Antibody Fv designs against N-(5'-phosphoribosyl)anthranilate isomerase

The target was N-(5'-phosphoribosyl)anthranilate isomerase from Gammaproteobacteria: MRSAAVAERACDAGADALGLVFYPHSSRAVSVSQAVEVIHATQALVTTVGLFVDPEVDEVMRVLDSCALDCLQFHGSESAAFCAQFGRPYIKAISMRPQVDVQALLQEHQNARAVLFDAWRPDAPGGTGDTFAWERIPVLHRPWILAGGLTSDNVAAAIHLVAPQAVDVSGGVENAAGDKDPGRLRAFIAAVRQADQRKHEDAAV

The starting Fv, with its heavy and light chains each numbered sequentially: VH: DVQLQESGPGLVKPSQSLSLTCSVTGYSISGYVQWSWIRQFPGNKLEWMGYIFYGDITSFNPSLKSRFSITRDTSKNQFFLKLNSVTTEDTATYYCTRMVRYNPFRTFWGQGTSVTVSS VL: DIQLTQTTSSLSASLGDRVTISCRASQDISNAVNWYQQKPDGTVKLLIYYSSNLQSGVPSRFTASGSGRDYSLAISNLEQEDIATYFCQQNYLFPFTFGGGTKLEIK

Predicted complex (target, then binder):
């Protein structure tokens, strides 16, 4: 999210949390002043999450001093000790590359608020994501988030196949210019809510 | 009540294809549930072969490589196994199942059908 | 692939006894373990899911426990109908895998 208007549209569509990217090499990166505006436009019950990739300690501290972030998210090679030092709950993102030792990362980050599994493929055309990577996610009895390649068309199947506690979307709700599309965002959130309702009804039968 | 019934030939010659049908009653196969094939070799070893899921999404045990496929016909409420280039090592009892990973109490097995691969 | 080892392939016990069947995984599987009963006629039923939860319709003399890599199924007050082969199965990661089975006989 890069503007107050975009944040307001996401909240209106029913998002539970908003991510703010503080990694300067990302096309989605925000400045501290942009982040303050987005947070100000965010509804009180919507969680704000700051996203970092292998940051320095003072980079994170400067953001925390200026922004009211509820949670931190780390996408790099950060240790559990590094992630835990900031006095905020944190999410550890795990890229689902073939060589990644998922079990070792789960054990190291056992105290993370949640784990995020990202099925990212840098050479995948069109950002389709690798939905087959979903099968490499073990059954977890802790909070976790499914990310990578999710759209309104595939999220219901993902929810029923791997049963994540939450889902994360970025590219799957963007227009060709890379901006968040309100119609796609609403469609995505509606698909998630419908899948949760059907999952609940199936369990009751 | 959900019921699953396997059907197909009990004898197949080596190098041919094995085709089996699972007929499901009491529950629609078109929903968000995994429909699986499991086989049991002589000596009791069980092998999960794969599943078919909503939108014809499939997943197969790597041990079967490219010779295995699962398809379905939702209008007949049936799903199918095809195993190409069979050998005597494919002799087994084949079960179809509703195997629901995240709601395991919904798991149900068919009766099993014996298949022998012999010349 | 996650391997499940049931070191005891066959057990012989008397009516009324208590037996325990062990299952050890090649890695931590976080209680994602099911137990199945296969009767001599080949029919297979789910007994226990998620390490310790009793399936509806299964007698309470069946119990199970475990964590990490080590899991067990216990049968108290053995009855004639308990003659079967018992399999553990992990649904932690694909492909799903099964233990080699433990055949229970009653003398």
């Amino acid at each position: 999210m890069r503007s107050a208007a975009v944040a307001e549209r996401a909240c209106d569509a029913g998002a539970d949390a908003l991510g703010l990217v503080f990694y300067p090499h990302s096309s989605r990166a925000v400045s501290v002043s942009q982040a303050v505006e987005v947070i100000h436009a965010t509804q009180a019950l919507v969680t704000t999450v700051g996203l970092f990739v292998d940051p320095e300690v003072d980079e994170v501290m400067r953001v925390l001093d200026s922004c009211a972030l509820d949670c931190l998210q780390f996408h790099g090679s950060e240790s559990a000790a590094f992630c835990a030092q900031f006095g905020r709950p944190y999410i550890k993102a795990i890229s689902m590359r073939p060589q990644v030792d998922v079990q070792a990362l789960l054990q190291e980050h056992q105290n993370a608020r949640a784990v995020l599994f990202d099925a990212w493929r840098p050479d995948a055309p069109g950002g389709t994501g690798d939905t087959f990577a979903w099968e490499r996610i073990p059954v977890l009895h802790r909070p976790w988030i499914l990310a990578g390649g999710l759209t309104s068309d595939n999220v219901a199947a993902a929810i029923h196949l791997v049963a994540p506690q939450a889902v994360d979307v970025s590219g799957g709700v963007e227009n060709a210019a890379g901006d968040k599309d309100p119609g796609r965002l609403r469609a995505f959130i509606a698909a998630v809510r419908q899948a949760d309702q059907r999952k609940h009804e199936d369990a009751a039968v | 009540d959900v019921q699953l019934q396997e059907s197909g030939p009990g004898l197949v010659k080596p190098s041919q294809s094995l085709s089996l049908t699972c007929s499901v009653t009491g529950y629609s196969i078109s929903g968000y549930v995994q429909w699986s094939w499991i086989r049991q070799f002589p000596g009791n070893k069980l092998e999960w072969m794969g599943y078919i899921f909503y939108g014809d999404i499939t997943s197969f045990n790597p041990s079967l490589k490219s010779r295995f496929s699962i398809t379905r016909d939702t209008s007949k409420n049936q799903f199918f196994l095809k195993l190409n280039s069979v050998t005597t090592e494919d002799t087994a009892t084949y079960y179809c199942t509703r195997m629901v990973r995240y709601n395991p109490f919904r798991t149900f097995w068919g009766q099993g059908t014996s298949v022998t691969v012999s010349s | 692939d996650i391997q499940l080892t049931q070191t005891t392939s066959s057990l012989s016990a008397s009516l009324g006894d208590r037996v325990t069947i062990s299952c050890r995984a090649s890695q931590d599987i976080s209680n994602a373990v099911n137990w199945y009963q296969q009767k001599p006629d080949g029919t297979v039923k789910l007994l226990i899911y998620y390490s310790s939860n009793l399936q509806s319709g299964v007698p309470s003399r069946f119990t199970a426990s475990g964590s990490g890599r080590d899991y067990s199924l216990a049968i108290s007050n053995l009855e004639q109908e308990d003659i079967a082969t018992y399999f553990c199965q992990q649904n932690y990661l694909f492909p799903f895998t099964f233990g080699g089975g433990t055949k229970l006989e009653i003398k």

All structures and binding effects here were predicted by computation, and none was measured in a laboratory.

With heavy S59→H, heavy Y102→W and light A32→Y, predicted affinity fell far below that of the starting Fv, which remained the baseline. S59 had hydrogen-bonded to target E135, while Y102 and A32 both lay against target V139. All three replacements were larger and may have crowded the interface, but the model found no reliable pose.

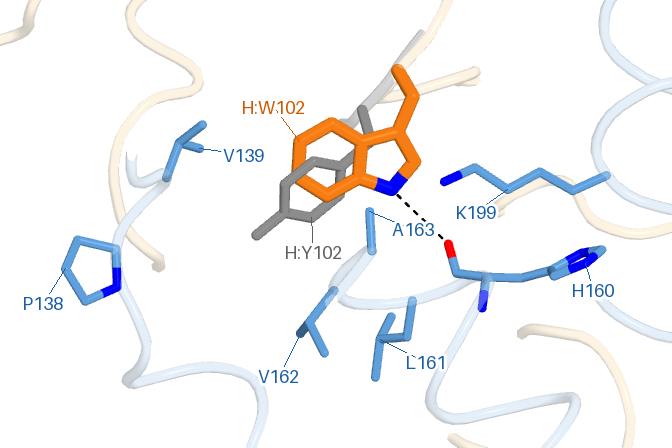
Heavy Y102→W near target V139 and L161 to A163, with the old side chain gray, the new one orange and target residues blue. Dashes in these pictures mark polar contacts in a single prediction; a bond that most other predictions lack is treated as absent in the text.

For heavy D56→N, heavy I57→F and light L93→I, the predicted effect on binding was unfavorable, and the pose was uncertain. Only L93 had made substantial contact, resting on target R136 and P138. Isoleucine branches closer to the backbone and may have fitted there less well.

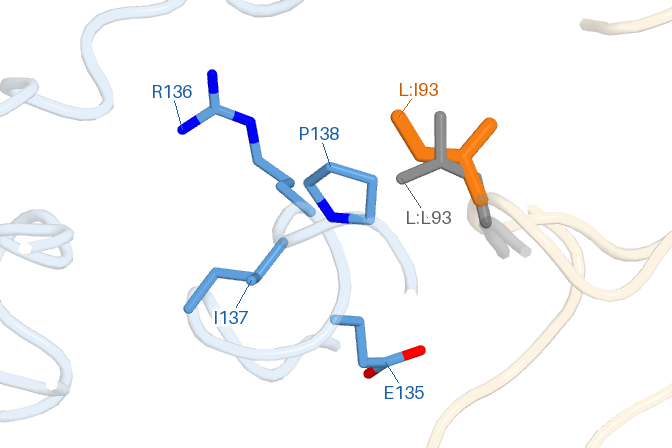
Light L93→I beside target E135 to P138.

Bearing heavy F53→L, heavy S59→N and light Y50→Q, the Fv was predicted to bind much less strongly and could not be placed with confidence. F53 had covered target A157, H160 and L161, a helical patch that leucine would probably cover less fully. The bond from S59 to target E135 was also at risk, whereas Y50 had only grazed the target.

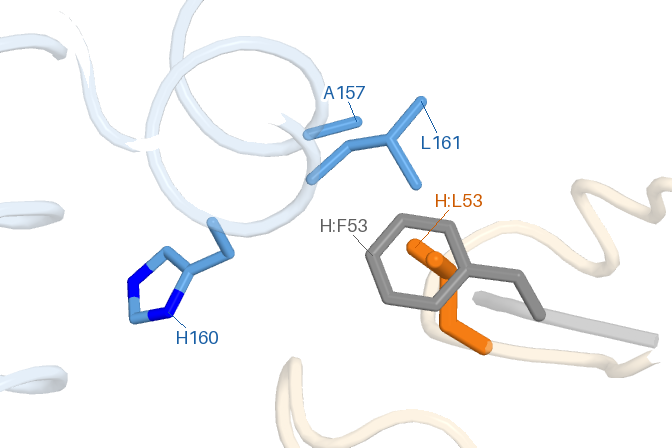
Heavy F53→L against target A157, H160 and L161.

Heavy Y32→D, F53→Y and R101→D left the Fv a far weaker predicted binder, with no dependable pose. Y32 had lain across target A156, A157, H160 and R198 near F53, and R101 had hydrogen-bonded to the backbone of target I137. Short, negative aspartates could plausibly neither cover that helix nor donate that bond.

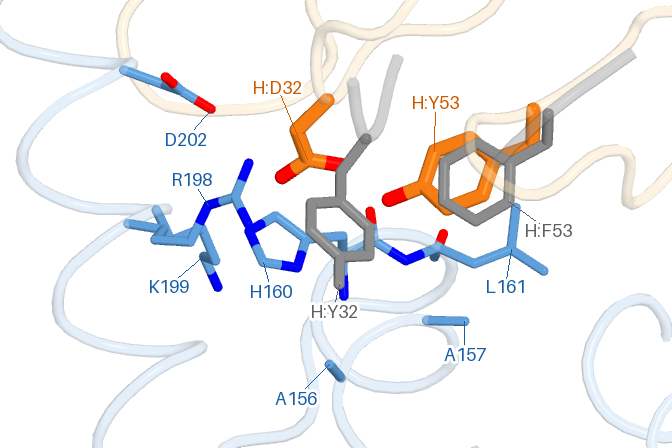
Heavy F53→Y and Y32→D, laid onto the earlier pose, near target A156, A157, H160 and L161.

The call for heavy I57→L, heavy R106→K and light N91→I was that predicted binding went up, and this design became the baseline. R106 had only brushed target D202, but K106 hydrogen-bonded to the backbone of target D202 and A204 and packed against A203. That hold may have outweighed the loss of the bond from heavy S59 to target E135. L57 and I91 made only glancing contacts.

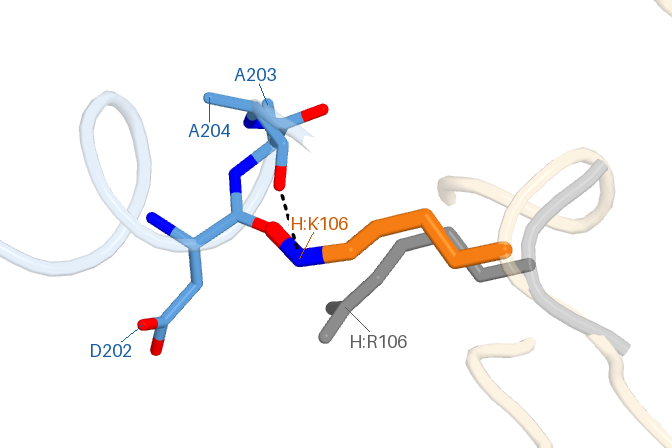
Heavy R106→K beside target D202, A203 and A204.

Compared with the baseline, heavy Q34→F and F60→L were predicted to reduce affinity sharply and were dropped. F34 sat on target L161 as Q34 had, while L60 gave up the contact F60 had made with target G129. Heavy S59 regained its bond to target E135, so the contacts did little to explain so large a fall.

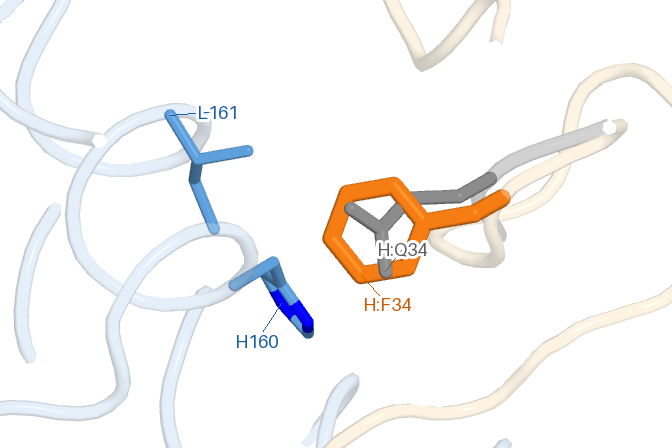
Heavy Q34→F next to target H160 and L161.

With heavy D56→N and Y102→F, predicted affinity stayed about where it was, and the baseline stood. F102 kept the packing on target V139 and L161 to A163 but lacked the hydroxyl to bond with the V162 backbone. N56 hardly reached the target. The ring seemed to matter more than its hydroxyl, although a restored bond from heavy S59 to target E135 may have compensated.

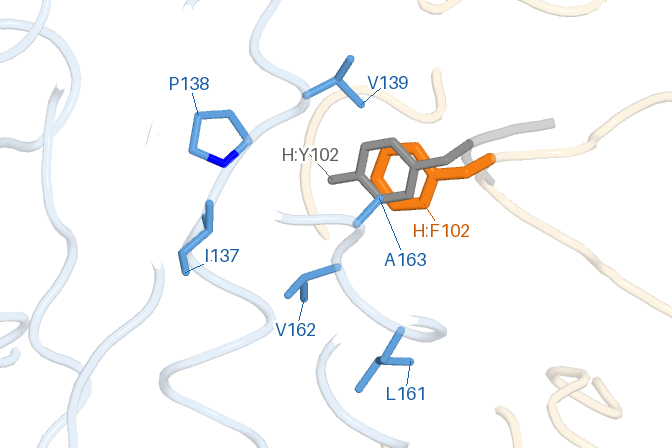
Heavy Y102→F among target V139, L161, V162 and A163.

The predicted effect of heavy Y32→N, S59→K and Y102→E was strongly unfavorable, and no convincing pose emerged. Small or charged side chains replaced the rings that had covered target A156 and H160 (Y32) and target V139 and L161 to A163 (Y102). Any attraction between K59 and target E135 apparently could not make up for that.

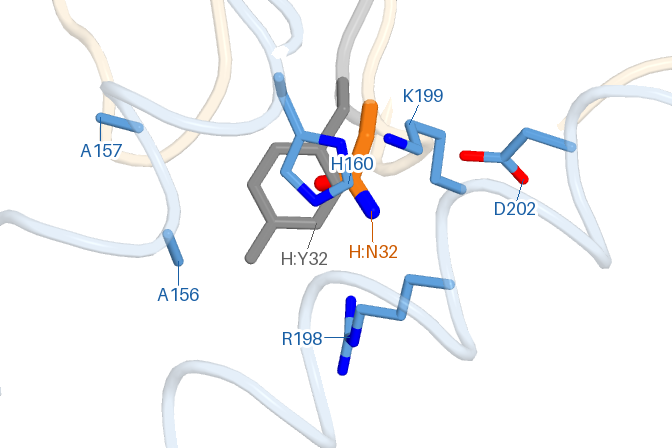
Heavy Y32→N near target A156, A157, H160 and R198.

Bearing heavy Q34→F, Y51→L and F60→L, the Fv was predicted to bind more strongly and became the baseline. The other two mutations had fared badly as a pair, so Y51→L made the difference in this combination. Y51 had bonded to target E135 and packed on L161, yet L51 made no lasting contact. Removing the ring probably made room for F34, which also sat on target L161. The pose shifted, bringing heavy L57 onto target W134 and L161 and moving heavy Y102 from target V139 toward I159 and H160.

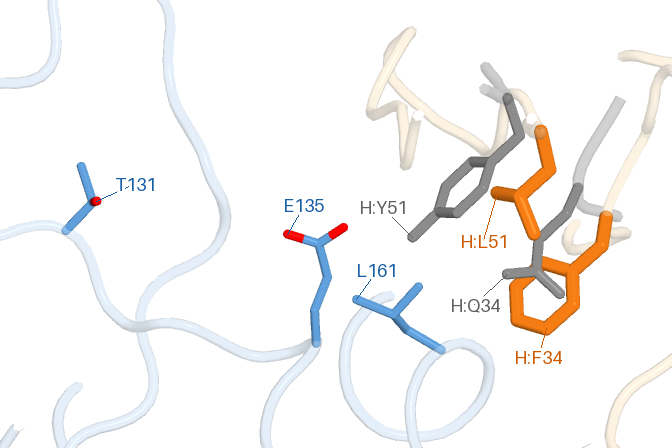
Heavy Y51→L and Q34→F near target T131, E135 and L161.

Heavy F34→Q, heavy L57→I and light I91→N, all returns to the starting residues, left the Fv a weaker predicted binder and were not kept. Q34 still touched target L161, but I57 lost the packing of L57 on target W134 and L161. The pose shifted, and heavy F53 and Y102 came off target H160. Leucine's shape seemed better suited to this hydrophobic patch, though its effect was not isolated.

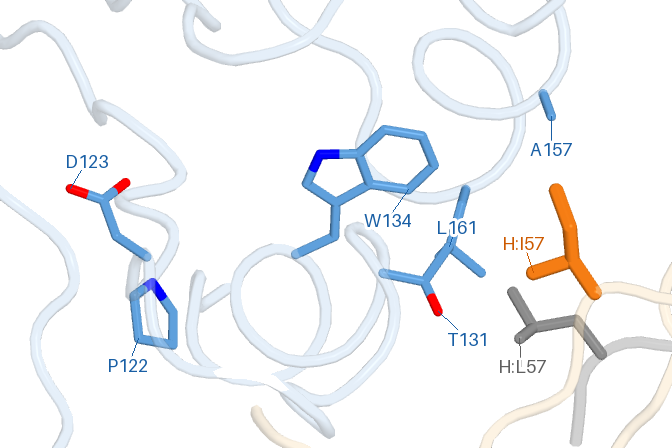
Heavy L57→I near target T131, W134, A157 and L161.

For heavy G31→I, F53→L and Y102→Q, the call was that predicted binding was well down, with the pose unresolved. G31 had scarcely met the target. F53 and Y102 had both packed on target H160, and Y102 had also bonded to the I159 backbone, so losing both rings was the likelier cause.

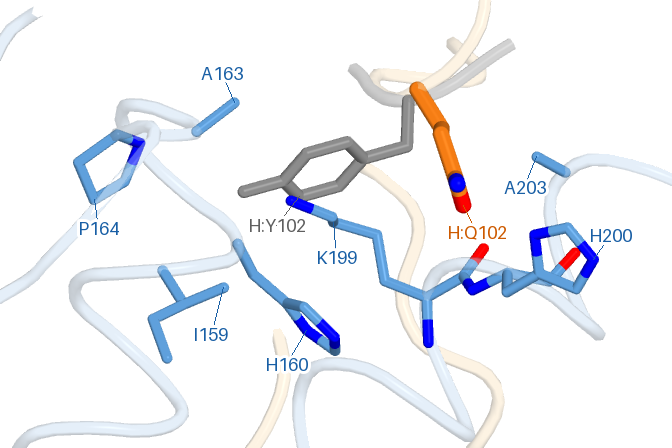
Heavy Y102→Q among target I159, H160, A163 and K199.

Against the baseline, heavy Y102→K and F105→L were predicted to reduce affinity. K102 only skimmed target I159, giving up the tyrosine's backbone bond and its packing on target H160, A163 and K199. L105 no longer held target V139 as F105 had. Neither side chain appeared able to replace a broad aromatic face.

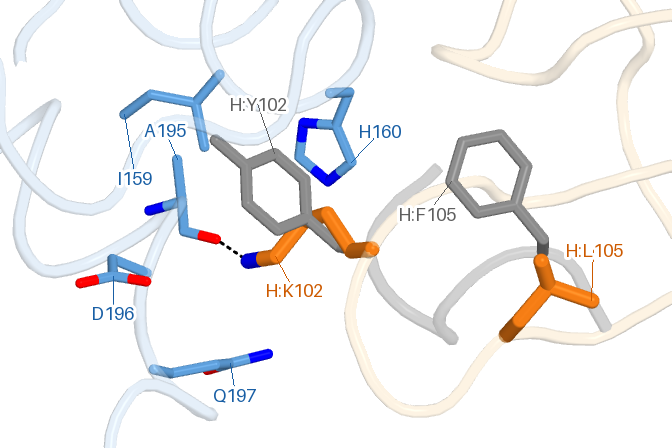
Heavy Y102→K and F105→L, with the old binder laid onto the new pose, near target I159 and H160.

With heavy R101→Q and light Y92→V, predicted affinity fell steeply and no pose was trustworthy. R101 had bonded to the backbone of target L161 and V162. Y92 had bonded to target Q103, packed on P138 and V139, and paired backbones with V139. The shorter replacements probably could not span those distances.

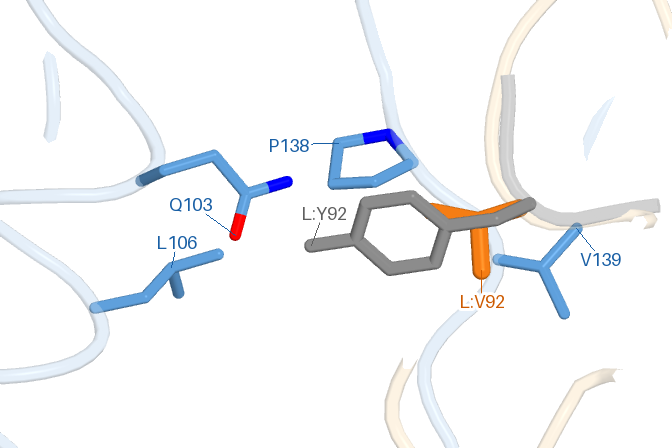
Light Y92→V near target Q103, L106, P138 and V139.

The predicted effect of heavy G31→S and N103→P was favorable, and this design became the baseline. Neither new residue made firm contact, and P103 even lost the bond from N103 to the backbone of target A203. However, heavy Y27, V33 and V100 now packed on target D202. Proline may have stiffened CDR-H3 in a useful shape, but the two mutations were not tested apart.

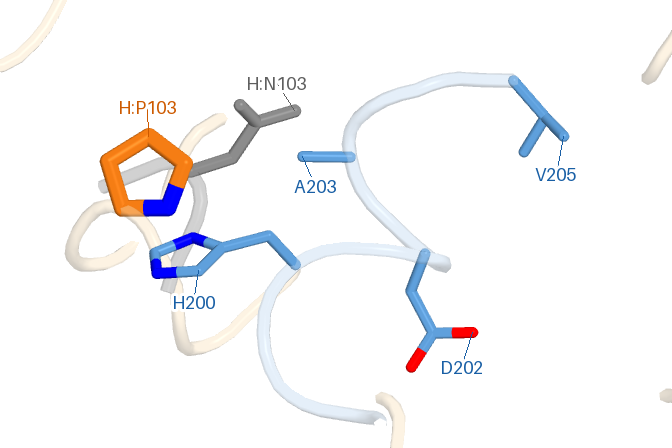
Heavy N103→P beside target H200, D202, A203 and V205.

Bearing heavy F53→L, light Y92→E and light L93→Y, the Fv was predicted to bind far less strongly and had no credible placement. The mutations removed the ring on target H160 and L161 and the ring on target P138 and V139. They also put a bulkier residue where L93 had met target R136 and P138. Any of these could have contributed.

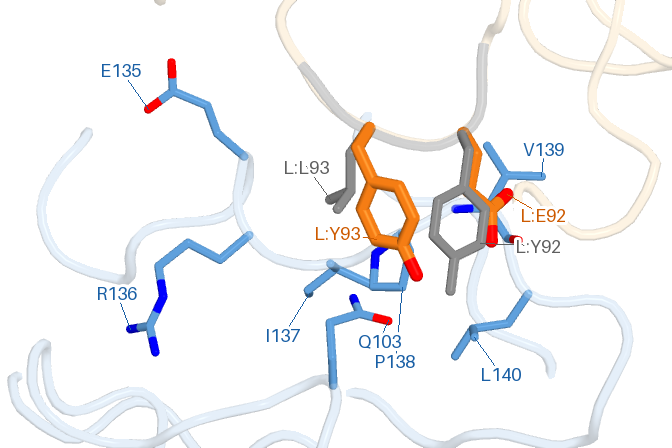
Light Y92→E and L93→Y, laid onto the earlier pose, near target Q103 and E135 to L140.

Heavy F34→M and light Y92→W left the Fv a much weaker predicted binder. M34 kept target L161 but lost W134. W92 retained the packing and backbone pairing at target V139 and reached L106 and L140, yet lost the hydrogen bond to Q103. Heavy L57 also came off target L161. The added hydrophobic surface apparently did not replace those specific contacts.

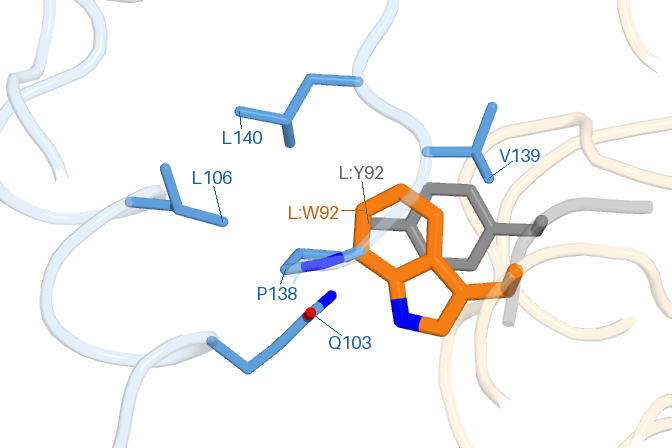
Light Y92→W among target Q103, L106 and P138 to L140.

The call for heavy Y32→Q, F34→M and V100→H was that predicted binding was far down, with the pose in doubt. Y32 had covered target A156, A157 and H160, and F34 had bridged target W134 and L161. Flexible side chains probably filled those sites poorly, and histidine may have been too large where V100 had met target D202 and A203.

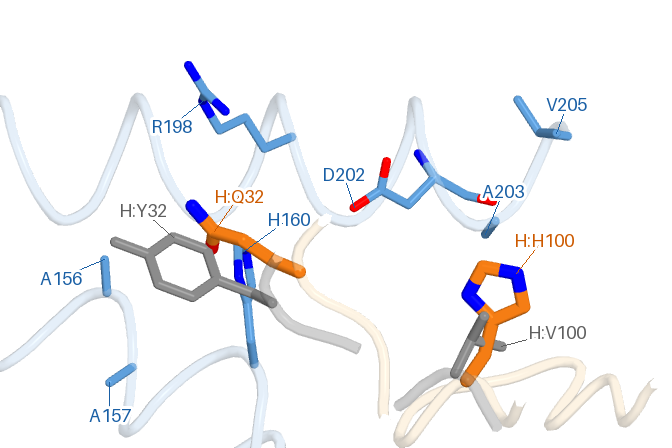
Heavy Y32→Q and V100→H near target A156, A157, H160, D202 and A203.

The best design carried heavy G31→S, Q34→F, Y51→L, I57→L, F60→L, N103→P and R106→K, plus light N91→I. It was predicted to bind far better than the starting Fv, with moderate confidence in the modelled interface.

Its sequence was: VH: DVQLQESGPGLVKPSQSLSLTCSVTGYSISSYVFWSWIRQFPGNKLEWMGLIFYGDLTSLNPSLKSRFSITRDTSKNQFFLKLNSVTTEDTATYYCTRMVRYPPFKTFWGQGTSVTVSS VL: DIQLTQTTSSLSASLGDRVTISCRASQDISNAVNWYQQKPDGTVKLLIYYSSNLQSGVPSRFTASGSGRDYSLAISNLEQEDIATYFCQQIYLFPFTFGGGTKLEIK

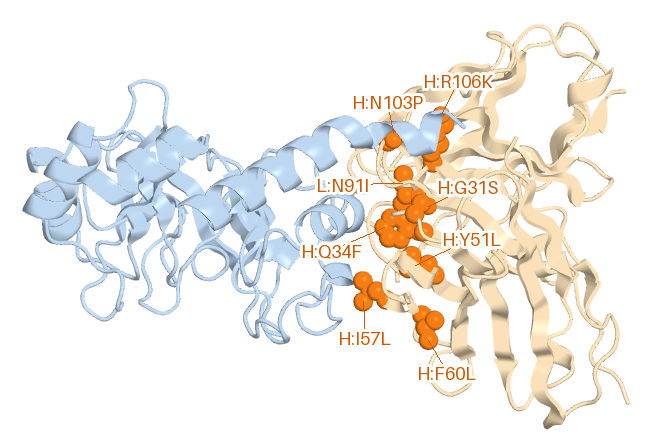
The final complex, with the target pale blue, the binder pale orange and side chains that differ from the start as orange spheres.

Overall, the predictions favored aromatic rings at heavy 32, 53 and 102 around target H160, and hydrophobic heavy F34 and L57 across target W134 and L161, provided heavy 51 was trimmed from tyrosine to leucine. At target P138 and V139 they favored light Y92, with its hydroxyl on target Q103, supported by light L93 and heavy F105. Small heavy S59 suited target E135, long heavy R101 reached the target backbone at V162, and heavy Y27, V33, R98 and V100 held the target's C-terminal end around D202.

The predictions disfavored designs that replaced the rings at heavy 32, 53 and 102 with aliphatic, polar or charged side chains, enlarged heavy 59, changed light Y92 or paired heavy F34 with Y51. Mutations always came in groups, so most of these single-position preferences remained inferences.